# Fitting a minibinder to an isochorismatase family protein

How does a small protein hold a site that mixes exposed backbone, oily side chains and charges? It has to satisfy hydrogen-bonding groups and cover nonpolar surface without stranding a charge away from water. Here a 63-residue minibinder faces that problem on an isochorismatase family protein from Pseudomonadota, possibly a single domain of it.

Target sequence: MSAVPSPKRALLVIDMQVGLFHGPDRPHDGERVLANINRLIRRAHEAGAPVFAVRHTGPAGSPIAPDAPLAALLPELAIDTAHDIVFDKTRSSC

Starting binder: PEWRRLPREIRLPGVLRPSRATAHYPADRSAPPRELAVEDVDGVYIIRLPEDGAMPNVVLADL

Co-folded model of the target and the binder:
Amino acid sequence: MSAVPSPKRALLVIDMQVGLFHGPDRPHDGERVLANINRLIRRAHEAGAPVFAVRHTGPAGSPIAPDAPLAALLPELAIDTAHDIVFDKTRSSC
Amino acid sequence: PEWRRLPREIRLPGVLRPSRATAHYPADRSAPPRELAVEDVDGVYIIRLPEDGAMPNVVLADL
């Protein structure tokens, strides 16, 4: 294996969800943002770098509860569910 | 409106233990990358996002 001196890096993509991307504060250039992020994801996959998708979710019964449609990652996001990890941003400490 | 307040910290899963994290703003190429605080709280790693301004949609974490 090659002896690469640089530290390994992980890519985290933040809050790329249906309800947040299409909400009242949605970016006017949302398609460009998504394309840029997907390019980063694909480059990370090619480099063997870990990729994480981080979600903002609300409590059960809220519009962005973990199982709610609005909490879902954008279907166009290039996350590979077989290898990439998805986790939720908000968790109370134990 | 509490559901509209986006959290400014990321509690990482146990497999992700970065030494350093940098926020990037893909929607605004004029916004420079910004180094983030990373805390190890009892084995749980927490990345603290900037308190003001746009939410960074990308974080690069040095493992």

All structures and outcomes here are computed by a structure prediction model, not measured. Each design is built on the current lead, initially the starting binder, and its swaps are kept only if it is predicted to do better.

## Pro7Trp + Ala61Trp

True or false: Pro7Trp + Ala61Trp would favor binding over the current lead.

Prediction: False; it would disfavor binding.

In a binder loop, Trp7 keeps proline's contacts with target His56 and Lys89 and adds Thr90 and Arg91. On the last strand, Trp61 keeps its backbone bond to target Ala10 and packs against Ala10, Leu12 and Phe52. The added contacts do not explain the decline, and neither swap can be blamed alone.

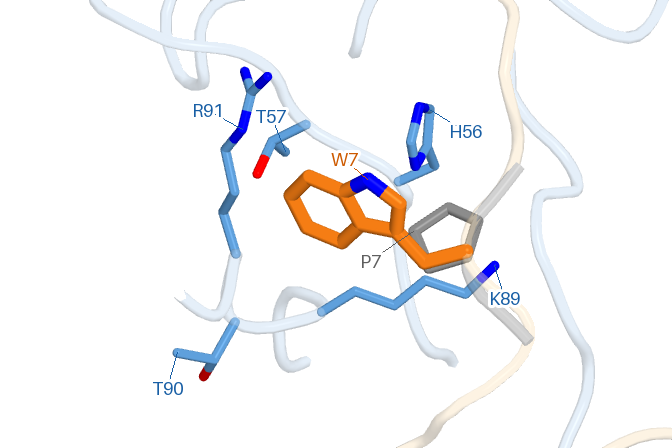
Pro7Trp near His56, Lys89, Thr90 and Arg91, with the old side chain gray, the new one orange and target residues blue. Only one of the repeated predictions is pictured each time, with dashes for its possible hydrogen bonds; a bond that most other predictions lack is treated as absent in the text.

## Arg5Trp + Met55Phe

What happens to affinity with Arg5Trp + Met55Phe?

Prediction: It holds steady.

Both sit in binder loops. Trp5, like arginine, only grazes target His56, while Phe55 keeps methionine's contact with target Ile14 and adds Asp15. The rings appear to offer little advantage.

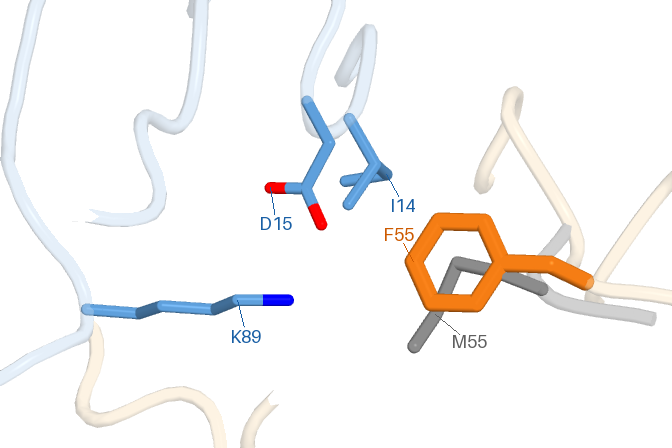
Met55Phe beside target Ile14, Asp15 and Lys89.

## Leu16Val + Asp62Phe

Is Leu16Val + Asp62Phe bad news for binding?

Prediction: No, neither good nor bad.

The smaller loop residue Val16 still reaches target Phe52. On the last strand, Phe62 rests against target Arg9, which aspartate only brushed, but the pair brings no net benefit.

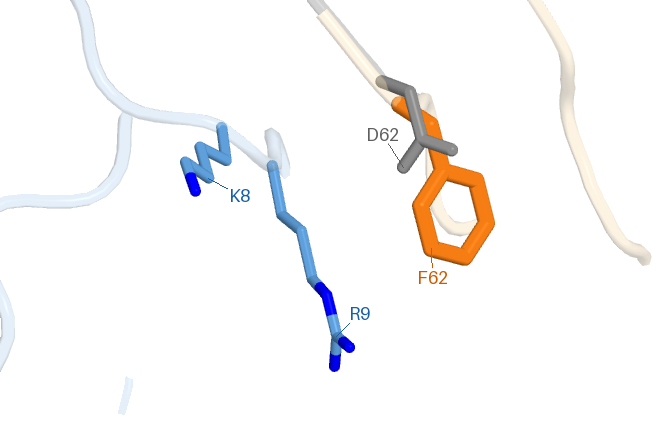
Asp62Phe beside target Lys8 and Arg9.

## Leu6Arg

True or false: Leu6Arg would boost affinity.

Prediction: True, affinity goes up.

Leucine in this binder loop packs against target Leu20 and His56. Arginine keeps the Leu20 contact and forms a salt bridge with target Asp15. Its long hydrocarbon stem and positive tip plausibly suit a spot where oily surface adjoins an acid. This design becomes the current lead.

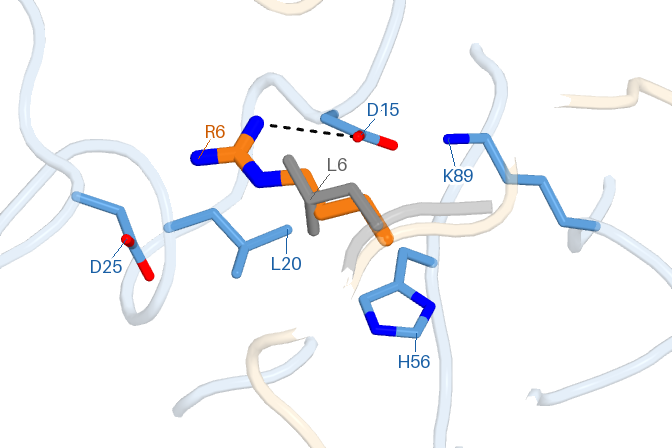
Leu6Arg among target Asp15, Leu20 and His56.

## Glu2Pro

If you tried Glu2Pro, what would you anticipate for binding?

Prediction: Essentially no change.

Neither residue makes a lasting target contact from this spot in the binder's opening loop. Binder Arg4 loses its salt bridge to target Asp25, at no evident net cost.

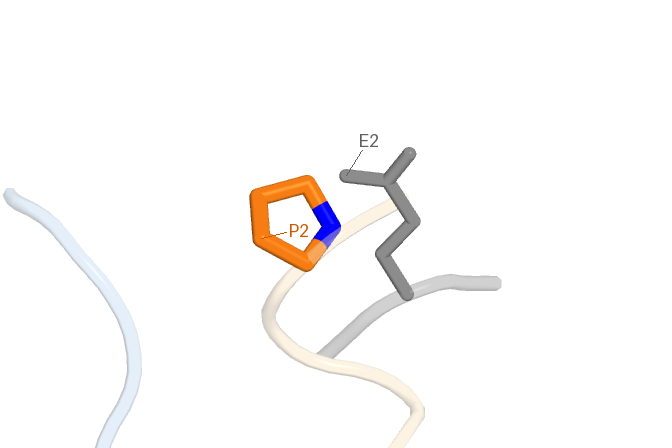
Glu2Pro, with the old binder laid onto the new pose and no target residue close enough to draw.

## Arg5Asp

True or false: Arg5Asp would favor binding.

Prediction: False; it would disfavor binding.

In the current lead, loop residue Arg5 makes a backbone hydrogen bond to target His56. Aspartate hardly reaches His56, and binder Arg4 loses its hold on target Gly19 and Pro24. Since tryptophan was tolerated earlier, the trouble may be a short acid unsettling the loop rather than the loss of positive charge.

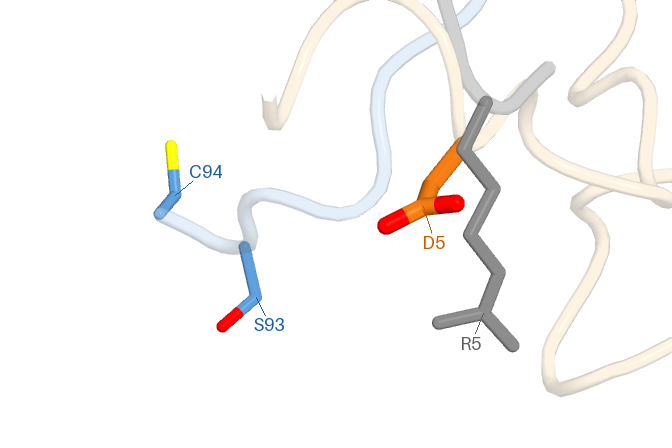
Arg5Asp near target Ser93 and Cys94.

## Met55Trp

What does Met55Trp do to affinity?

Prediction: Affinity holds steady.

Methionine in this loop now only skims target Asp15 and Lys89. Tryptophan packs against Asp15 and hydrogen-bonds to it, yet, as with phenylalanine, extra contact here brings no evident gain.

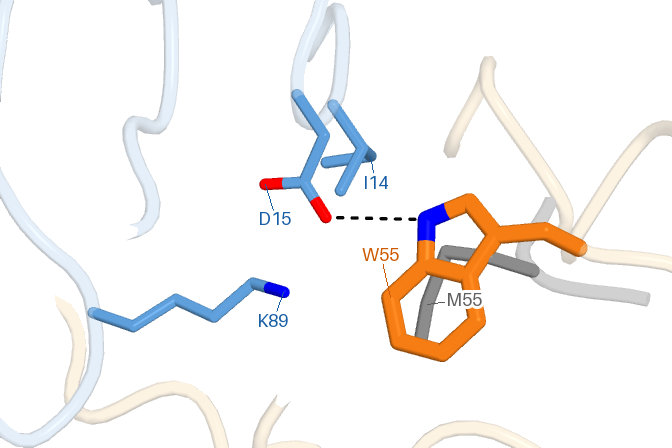
Met55Trp beside target Ile14, Asp15 and Lys89.

## Glu9Ile

Would Glu9Ile be bad news for binding?

Prediction: Neither good nor bad.

On the binder's first strand, both side chains make only glancing contact with target Lys89. Trading charge for hydrocarbon probably matters little so far out on the rim.

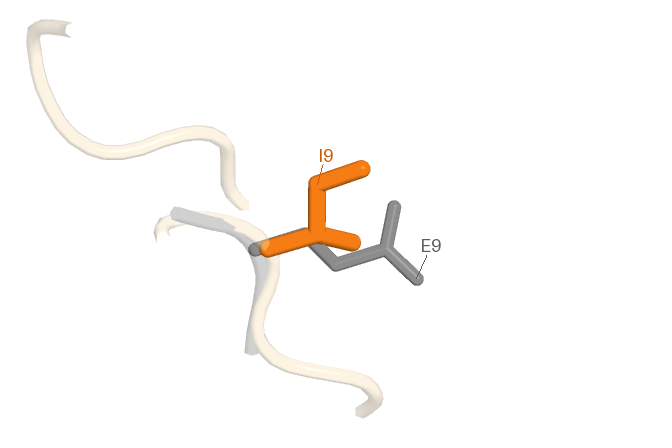
Glu9Ile, with no target residue near enough to draw.

## Asn57Glu

True or false: Asn57Glu would raise affinity.

Prediction: True, affinity goes up.

On the last strand, glutamate keeps the backbone pairing with target Ile14 but gives up asparagine's side-chain bond to that backbone and its packing on Met16. Those losses do not explain the gain. Changes elsewhere may contribute: binder Arg11 pairs its backbone with target Lys89, and binder Trp3 and Arg6 meet target Leu70 and His56, respectively. This design becomes the current lead.

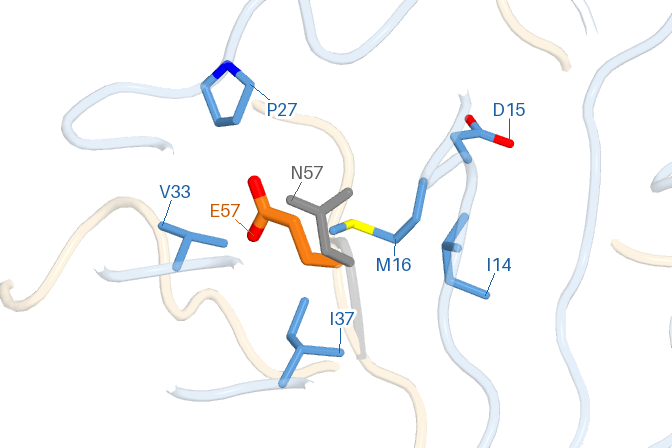
Asn57Glu near target Ile14, Asp15 and Met16.

## Arg11Thr + Glu57Asn

What would you expect for binding from Arg11Thr + Glu57Asn?

Prediction: A decline.

Asn57 regains its old contacts with target Ile14 and Met16. On the first strand, Thr11 touches target Arg91 but loses arginine's backbone pairing with Lys89 and packing on Thr90. Undoing the previous gain could account for the drop, so threonine's share is unknown.

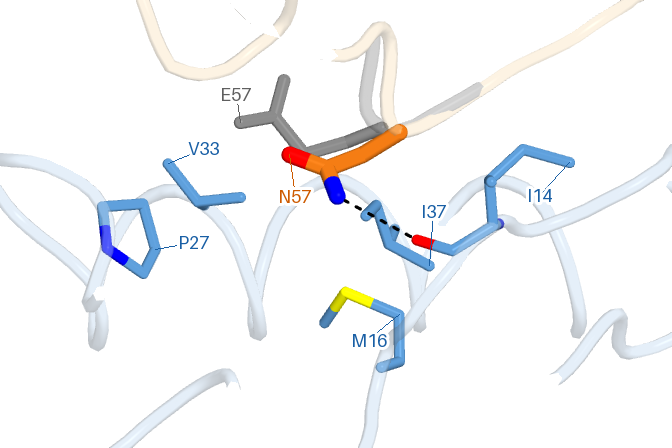
Glu57Asn near target Ile14 and Met16.

## Val59Tyr

True or false: Val59Tyr would favor binding.

Prediction: False; it would strongly disfavor binding.

Midway along the last strand, valine pairs its backbone with target Leu12 and packs against Ile14. Tyrosine keeps both and adds packing on Leu12, but binder Arg4 and Pro7 lose hydrogen bonds to target Gly19 and Lys89. A large, polar-tipped ring may fit this oily spot poorly and shift the wider interface.

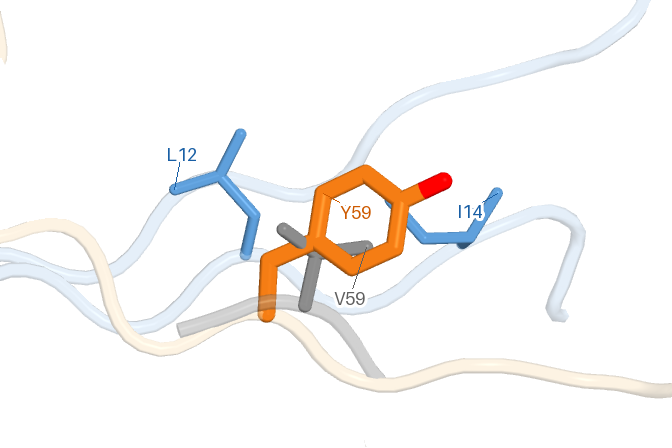
Val59Tyr against target Leu12 and Ile14.

## Arg6Leu

What happens to affinity with Arg6Leu?

Prediction: Affinity falls.

Restoring leucine to this loop keeps contact with target His56 but forfeits the Asp15 salt bridge and Leu20 packing. The reversal supports the inference that this position benefits from a positive charge.

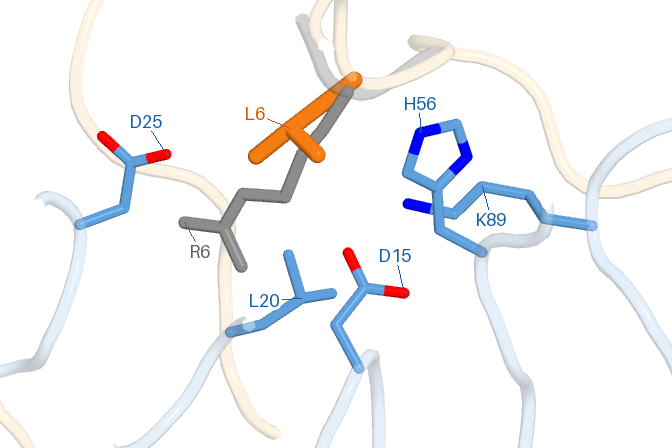
Arg6Leu among target Asp15, Leu20 and His56.

## Pro1Ser + Pro7Ala

Is Pro1Ser + Pro7Ala bad news for binding?

Prediction: No, it's good news.

At the binder's tip, Ser1 hydrogen-bonds to target Asp25, where proline had no steady partner. Ala7 keeps its contacts with target Lys89 and Thr90, adds Arg91, and gains a backbone bond to His56. Binder Glu2 now meets target His56 and Ile64, while binder Trp3 trades target Pro63 and Leu70 for Gln17.

Proline restricts the backbone and lacks an amide hydrogen, so removing it may let the loop settle differently, though neither swap earns the credit alone. This design becomes the current lead.

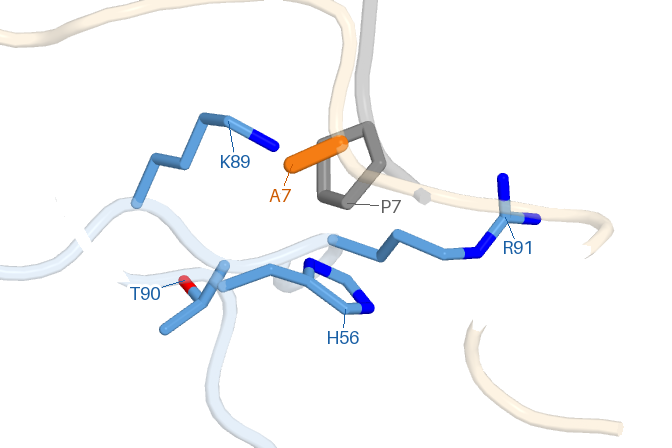
Pro7Ala beside target His56, Lys89, Thr90 and Arg91.

## Ile47Val

True or false: Ile47Val would boost affinity.

Prediction: False; affinity stays level.

Isoleucine on the binder's fourth strand just brushes target Leu12, and the shorter valine loses touch. So faint a contact probably contributes little.

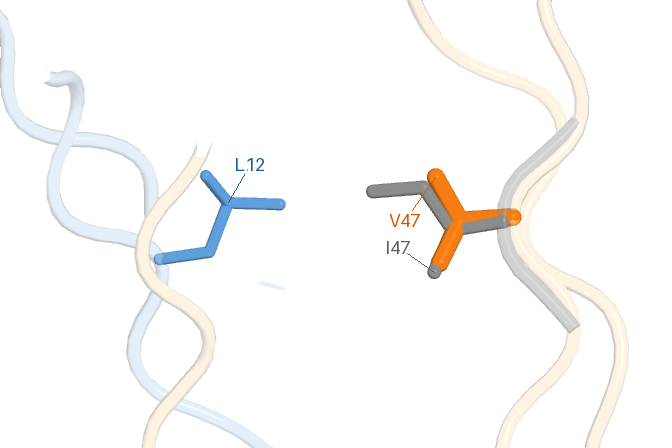
Ile47Val near target Leu12.

## Glu2Asp + Arg4Glu

If you tried Glu2Asp + Arg4Glu, how would binding respond?

Prediction: Essentially no change.

In the opening loop, Asp2 preserves glutamate's contacts with target His56 and Ile64. Glu4 replaces a salt bridge to target Asp25 with a nearby like charge. The contacts do not explain this tolerance, although water can screen exposed charges.

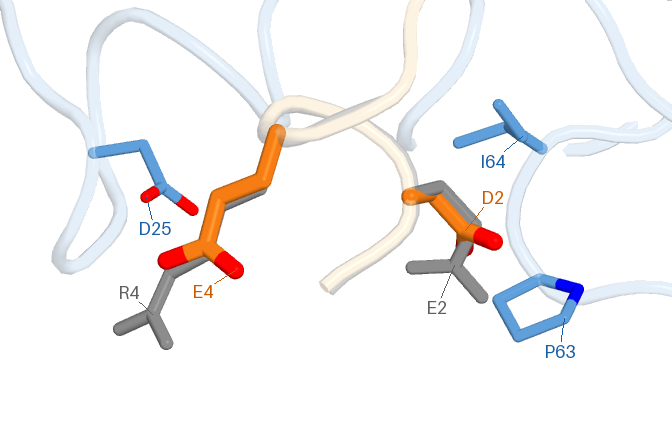
Glu2Asp + Arg4Glu near target Asp25, Pro63 and Ile64.

## Leu60Pro

True or false: Leu60Pro would favor binding.

Prediction: False; binding would be unaffected.

Leucine on the last strand packs against target Met1, Arg9 and Leu11, whereas proline only grazes Ala10. New packing elsewhere, including binder Val58 against target Leu40, may compensate.

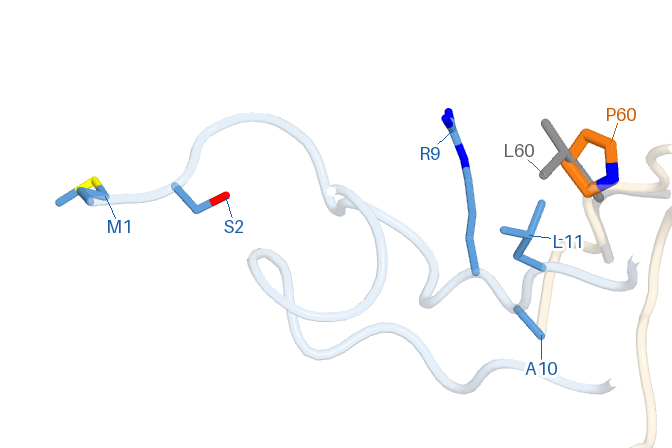
Leu60Pro near target Met1, Arg9, Ala10 and Leu11.

## What this target wants

The best design carries Pro1Ser + Leu6Arg + Pro7Ala + Asn57Glu. It is predicted to bind far better than the starting binder, with a confidently modelled interface.

Final binder: SEWRRRAREIRLPGVLRPSRATAHYPADRSAPPRELAVEDVDGVYIIRLPEDGAMPEVVLADL

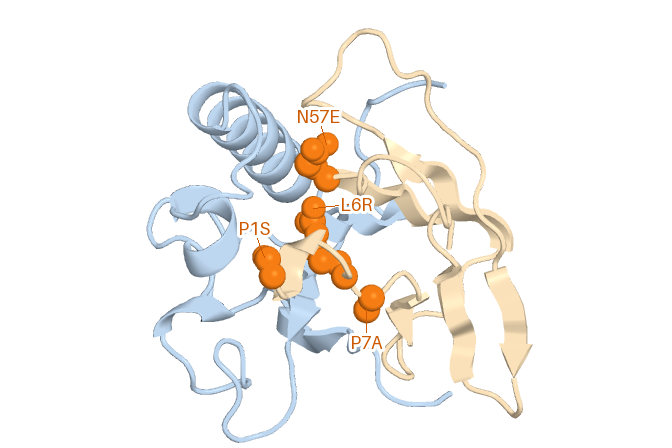
The final complex, with the target pale blue, the binder pale orange and side chains that differ from the start as orange spheres.

The predictions favor a binder strand whose positions 57, 59, 61 and adjoining 63 pair with the backbone of target Ile14, Leu12, Ala10 and Lys8. They prefer compact valine to tyrosine at 59, and glutamate to asparagine at 57, for unclear reasons. Nonpolar binder residues Ile10, Pro13, Val15 and Leu16 cover the target's Phe52 and Phe87 patch in the model.

In the opening loop, the predictions favor arginine at 6, facing target Asp15, and small Ser1 and Ala7 as a pair. Binder Trp3, never swapped, nestles among target Gln17, Leu20, His56 and Ile64.

Besides tyrosine at 59, they argue against aspartate at 5, leucine at 6, and tryptophans at 7 and 61 together. Aromatic rings at 55 bring no predicted gain, a reminder that touching more of this target need not mean binding it better.